Minibinder variants against a Kribbella flavida DUF6980 domain-containing protein

Target sequence: MSDQCCDMMRNAIEVDDIPVFYRPRFRTWVLEQQDGLNTRWRLEYCPWCGVKLPSSLSEEWMTEMNRRGFGPRAQDDDLPADLLDDRWWKALGL

Starting minibinder, 93 residues: NPPEFYYNKKMVDKAVKIIEGIKNEDVRKLLKKELAKIEKSKDKLKSIKEALKKVNTLKGEDLDNALKVIQAAMIAFGFEPDDFYELLKKVNQ

Folding the sequences together gives this model.
Amino acid sequence: MSDQCCDMMRNAIEVDDIPVFYRPRFRTWVLEQQDGLNTRWRLEYCPWCGVKLPSSLSEEWMTEMNRRGFGPRAQDDDLPADLLDDRWWKALGL
Amino acid sequence: NPPEFYYNKKMVDKAVKIIEGIKNEDVRKLLKKELAKIEKSKDKLKSIKEALKKVNTLKGEDLDNALKVIQAAMIAFGFEPDDFYELLKKVNQ
Repeated sequence: MSDQCCDMMRNAIEVDDIPVFYRPRFRTWVLEQQDGLNTRWRLEYCPWCGVKLPSSLSEEWMTEMNRRGFGPRAQDDDLPADLLDDRWWKALGL
Repeated sequence: NPPEFYYNKKMVDKAVKIIEGIKNEDVRKLLKKELAKIEKSKDKLKSIKEALKKVNTLKGEDLDNALKVIQAAMIAFGFEPDDFYELLKKVNQ
């Protein structure tokens, strides 16, 4: 189990069914809007303890997709497996 | 002093740079308008969805560039664009 910044964050993801979760692909924490579209709001600070959360790698991911020749319409099934989780940015030393 | 919500100037500048590289003047003007609307909007998500609806009529490279502009705007204002394709389907209903 990953270390959490505080007990409230841990409870939110484990026991309270709050739509806060970590995105390994982008190294970011998000709040999911319950609109049926999987809209995700980036969290920069923990809403409970106030600690600064890891910066998002969404910009870097877009750059890496483009470098590998994938456009903005590429679906997950079309992408190399390392772009779907934390492997691509760990390989880059991020 | 701070922006009304999340604001990443670097990502807005990236969107502007993509727009400036678009050769089709009508597409360039459309995207400038839509980016300005998103930047001024109190409801960022609604304005992003409206922009997606307008650009979905574009084809080929113009569509790809428009989608990159909107992706950069989403990131600039605190959204993660990883469900972009599903969002595109929903706005076209």

In the starting complex, binder helix 4 lies across target M62, P72 and R73, while helix 1 meets target E59. The loop after helix 4 and the start of helix 5 face a basic patch formed by target R23, R40 and R42. All structures and binding outcomes here come from prediction, and none has been measured.

The first variant combines L45S and G78W and is predicted to bind far more weakly than the start. L45 in helix 3 had rested against target T39, and loop residue G78 had shared a backbone hydrogen bond with target R42. Serine offers less packing surface and tryptophan may crowd the loop, but the variant cannot be placed reliably and the two effects cannot be separated.

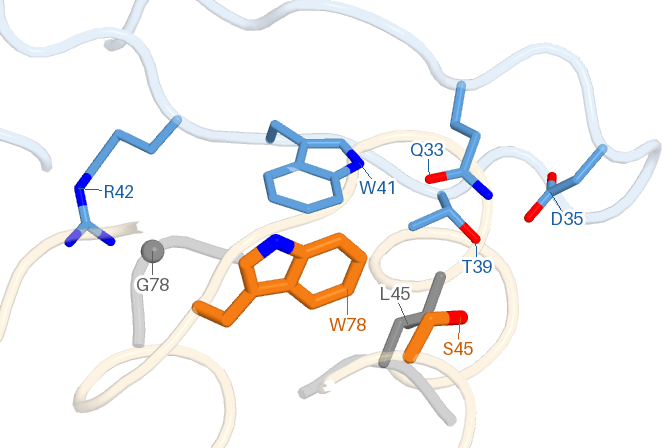
G78W and L45S laid onto the starting pose near target T39, W41 and R42, with old side chains gray, new ones orange and target residues blue. Each close-up shows one of several predicted models, with close polar atoms joined by dashes; the text counts only contacts that most of the models share.

Y85Q, in helix 5, is predicted to strengthen binding greatly. The tyrosine only grazed target R73 and Q75. Glutamine hydrogen-bonds to target R25, D76 and the backbone of A74, and its own backbone bonds to target Q75. An amide both donates and accepts hydrogen bonds, which likely suits this mixed polar pocket. The variant becomes the running best.

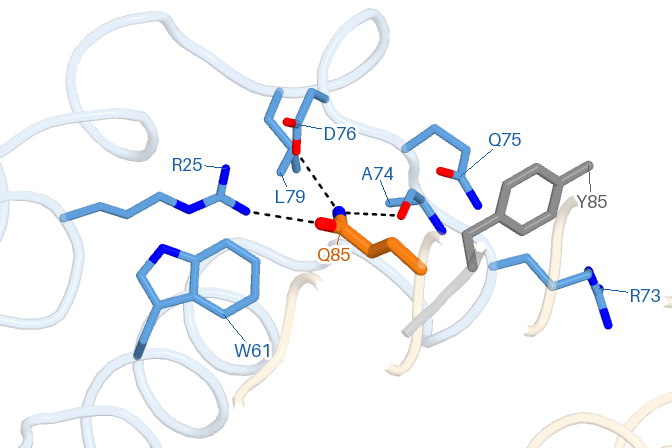
Y85Q among target R25, A74, Q75 and D76.

With Q85K, predicted binding falls far below the running best. The hydrogen-bond network gives way to glancing contacts, even with acidic target D76. Lysine cannot accept a hydrogen bond through its charged side chain, and target R25 may repel it.

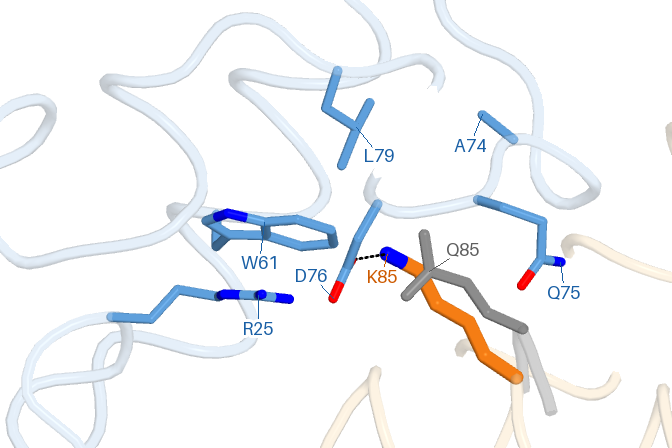
Q85K near target R25, W61 and D76.

Pairing Q85D with L88I is also expected to weaken binding sharply. No reliable pose emerges to replace the one in which Q85 made its hydrogen bonds and L88, also in helix 5, leaned on target R73. Aspartate could repel target D76, and isoleucine branches differently from leucine, so either may contribute.

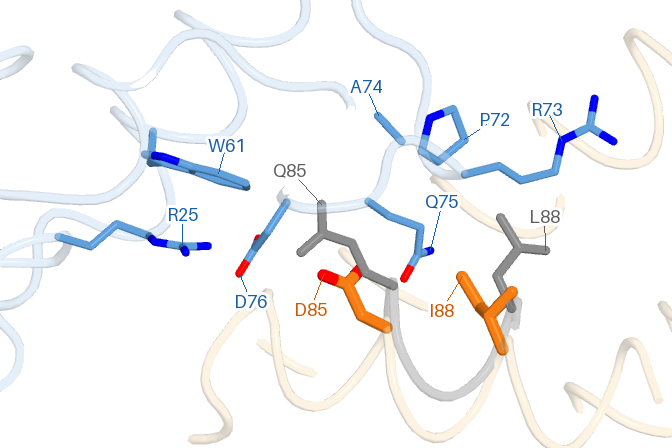
Q85D and L88I near target R25, R73 and D76.

The loop mutation E80D gives a variant predicted to bind much more weakly. E80 had lain against target R23 and F26, with a salt bridge to R23 and a hydrogen bond to target T28. Aspartate keeps the charge but is one carbon shorter. It may lack the reach in this particular design, though the pose is too uncertain to tell.

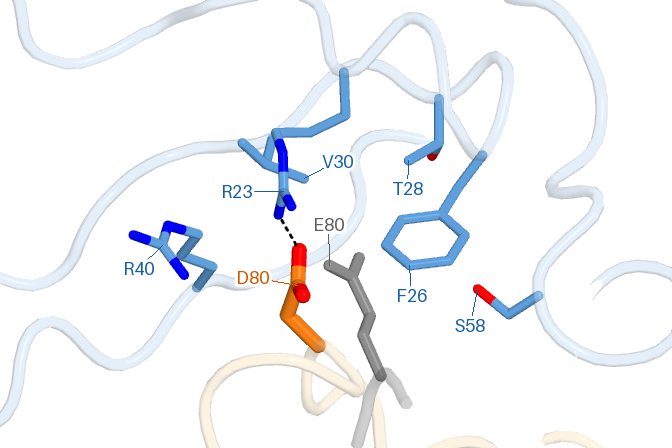
E80D near target R23, F26 and T28.

A72S, in helix 4, leaves predicted binding essentially unchanged and is not kept. Both side chains only brush target M62, and the added hydroxyl finds no partner on the target.

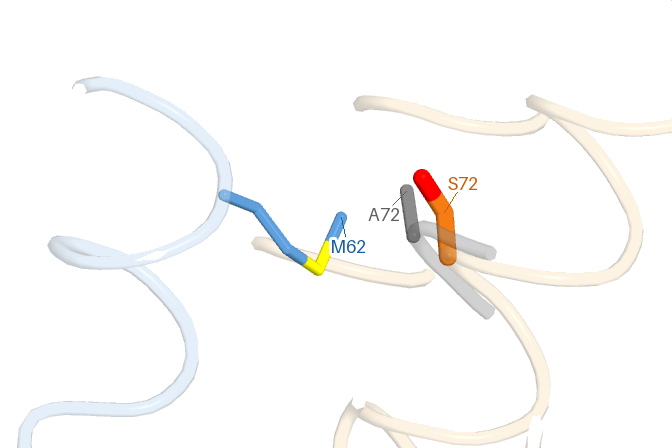
A72S beside target M62.

L67V, on the same helix, is predicted to weaken binding severely. Valine still meets target P72 and R73, as leucine did, so its own contacts do not explain the loss. Among several shifts elsewhere, binder F84 leaves target P72, hinting that the longer leucine supports the packing around that proline.

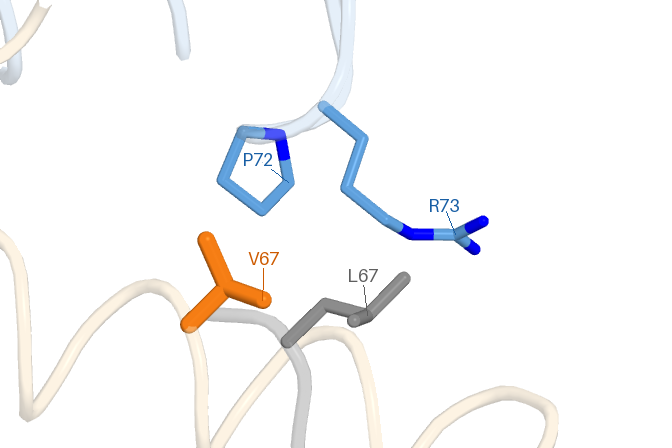
L67V against target P72 and R73.

The variant carrying L63Y and Q85N is predicted to bind far more weakly. Position 63 in helix 4 only skims target R73 with either side chain. At 85, asparagine keeps the amide but loses the hydrogen bonds, plausibly because it is too short. That looks the likelier cause, although neither mutation is tested alone.

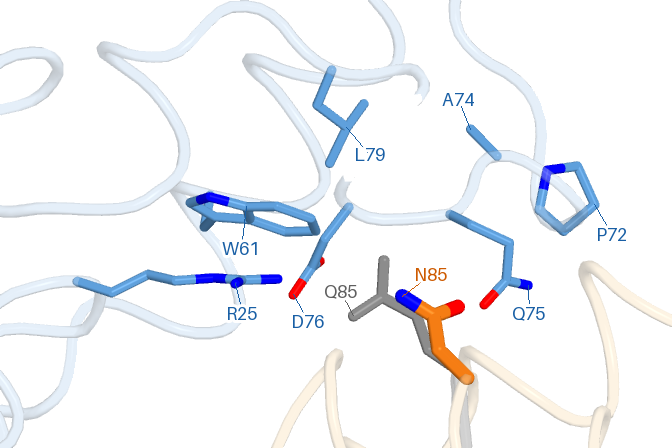
Q85N near target R25, A74, Q75 and D76.

Q71N, in helix 4, brings a large drop in predicted binding. Glutamine lay against target M62, whereas asparagine hardly reaches it, and binder I75 loses its contact there too. The shorter side chain seems to leave this methionine poorly covered.

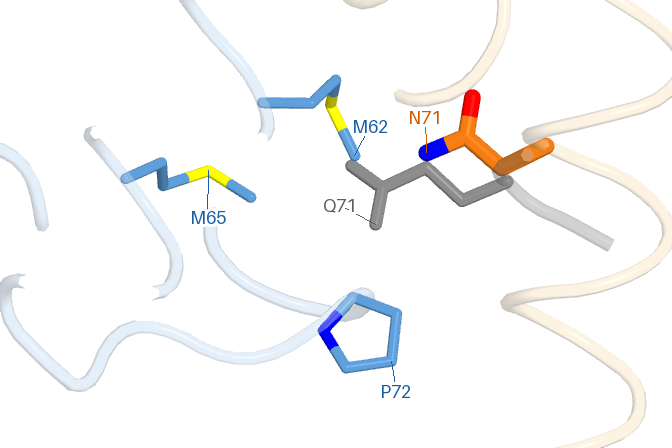
Q71N near target M62, M65 and P72.

Q71M is predicted to strengthen binding. Methionine keeps the contact with target M62 and adds target M65, while binder D64 regains contact with target P72. A flexible, nonpolar chain probably matches this hydrophobic patch better than an amide does. The running best now carries Y85Q and Q71M.

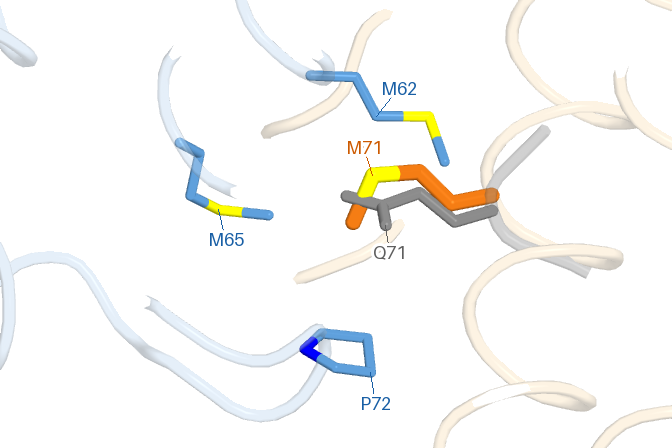
Q71M near target M62, M65 and P72.

Following it with M71F is predicted to weaken binding greatly. Phenylalanine holds on to target M62 but loses M65, and in helix 1, K10 stops packing against target E59 and K14 loses a hydrogen bond to target T63. Hydrophobicity alone appears insufficient, perhaps because a rigid ring cannot follow the surface as methionine does.

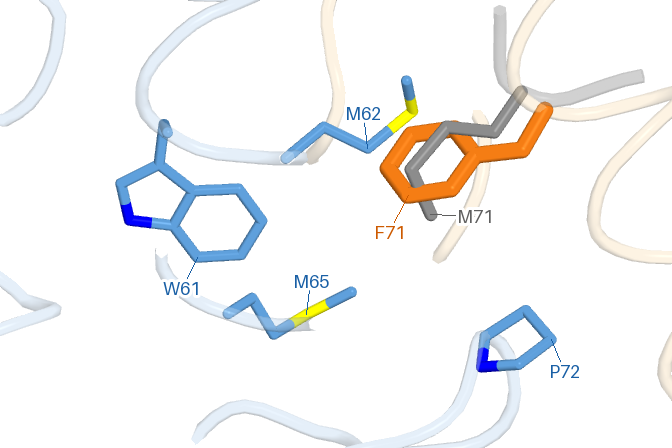
M71F among target W61, M62, M65 and P72.

With Y6E and L88N together, the design is expected to bind more weakly. Loop residue Y6 had rested on target R42, but glutamate finds no lasting contact despite its complementary charge. Asparagine at 88 gives up most of leucine's contact with target R73. Arginines offer packing surface as well as charge, and either loss could matter.

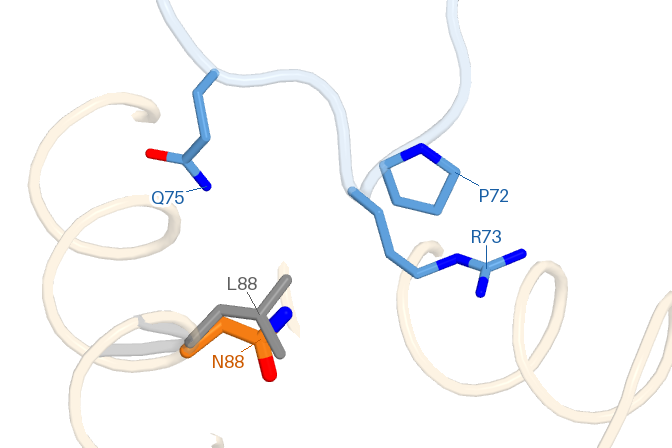
L88N near target P72, R73 and Q75.

D82E, in helix 5, is predicted to weaken binding. Aspartate formed salt bridges with both target R23 and R40 and sat against target F26, whereas glutamate keeps only the R23 bridge. The charge is the same, so the extra carbon probably misplaces it.

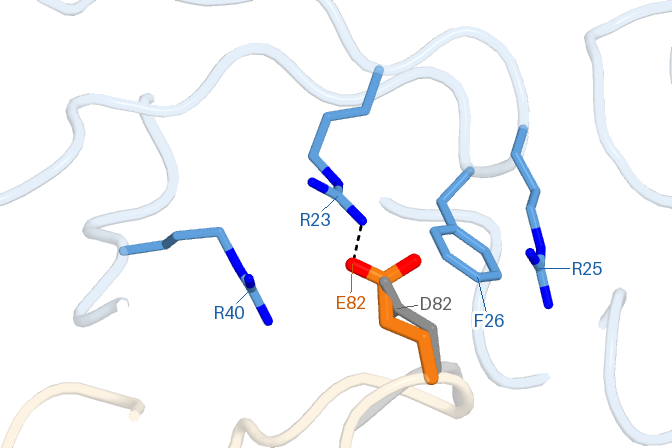
D82E among target R23, F26 and R40.

Combining M11I and D82I yields much weaker predicted binding. In helix 1, I11 touches target E59 just as methionine did, while I82 forfeits both salt bridges. The pose shifts, and binder M71 comes away from target M65. Losing the acid is the more obvious explanation, but M11I may share in the effect.

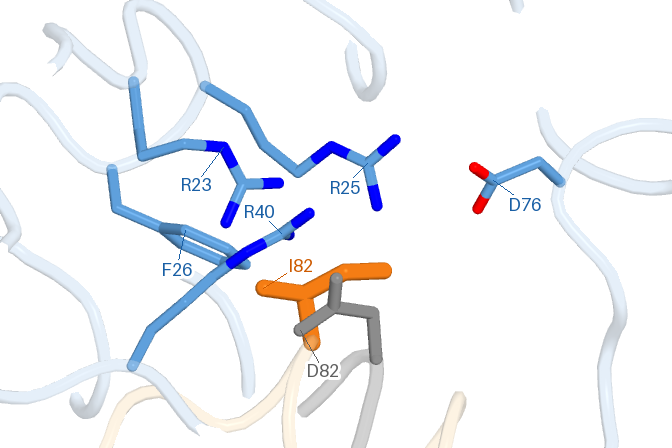
D82I among target R23, F26 and R40.

G78E makes no appreciable difference to predicted binding and is not carried forward. Where glycine made only marginal contact, glutamate forms a salt bridge with target R42. Binder E80 meanwhile trades its own bridge to target R42 for one to R40, so the added charge may mostly reshuffle existing pairings.

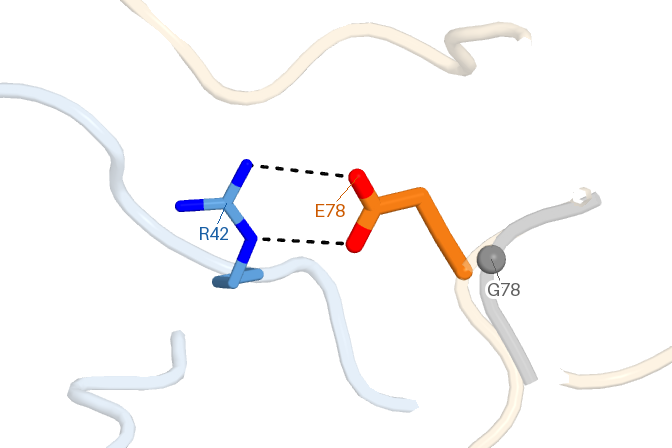
G78E beside target R42.

The variant with K68L and E80D is predicted to bind more tightly and becomes the running best. In helix 4, leucine keeps lysine's contacts with target M62 and P72 without bringing a charge to that nonpolar surface. D80 retains the glutamate's contact with target F26, hydrogen bond to S58 and salt bridge to R42, and adds bridges to target R23 and R40. Yet E80D alone fared badly before M71 and L68 were present. Its effect may depend on the surrounding design, and neither mutation can be credited separately.

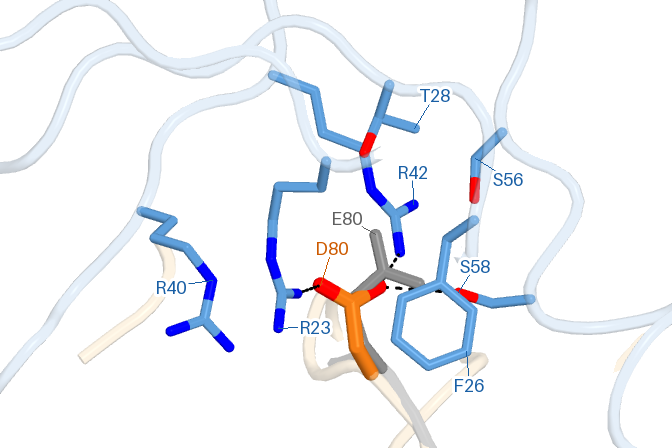
E80D among target R23, F26, R40, R42 and S58.

The best design overall carries K68L, Q71M, E80D and Y85Q, and is predicted to bind far more tightly than the start, with a confidently modelled interface.

Final sequence: NPPEFYYNKKMVDKAVKIIEGIKNEDVRKLLKKELAKIEKSKDKLKSIKEALKKVNTLKGEDLDNALLVIMAAMIAFGFDPDDFQELLKKVNQ

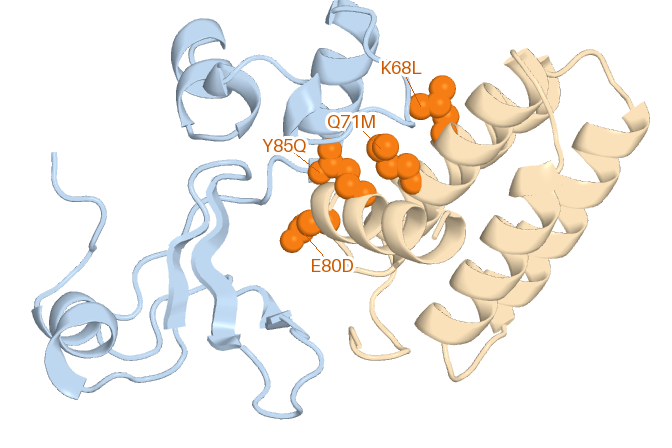
The whole final complex, with the target pale blue, the binder pale orange and side chains that differ from the start as orange spheres.

The predictions favor glutamine at binder position 85, where an amide of sufficient length links target R25, A74 and D76. Tyrosine and lysine do much worse there, as do the double mutants containing aspartate or asparagine. Along helix 4, they favor nonpolar packing over target M62, M65, P72 and R73, with leucine at 67 and flexible methionine at 71, accompanied in the best design by L68 and I75. Valine at 67 and asparagine or phenylalanine at 71 are best avoided. Binder L88, against target R73, is probably worth keeping, though it is only ever changed alongside another residue.

Opposite target R23, R40 and R42, the predictions favor precisely placed acids. Binder position 82 does best with aspartate, while the choice between aspartate and glutamate at 80 appears to depend on context, and a further acid at 78 adds no clear benefit. Across this interface, a substitution that preserves chemistry is not necessarily safe, since a single carbon of side-chain length can change predicted binding greatly.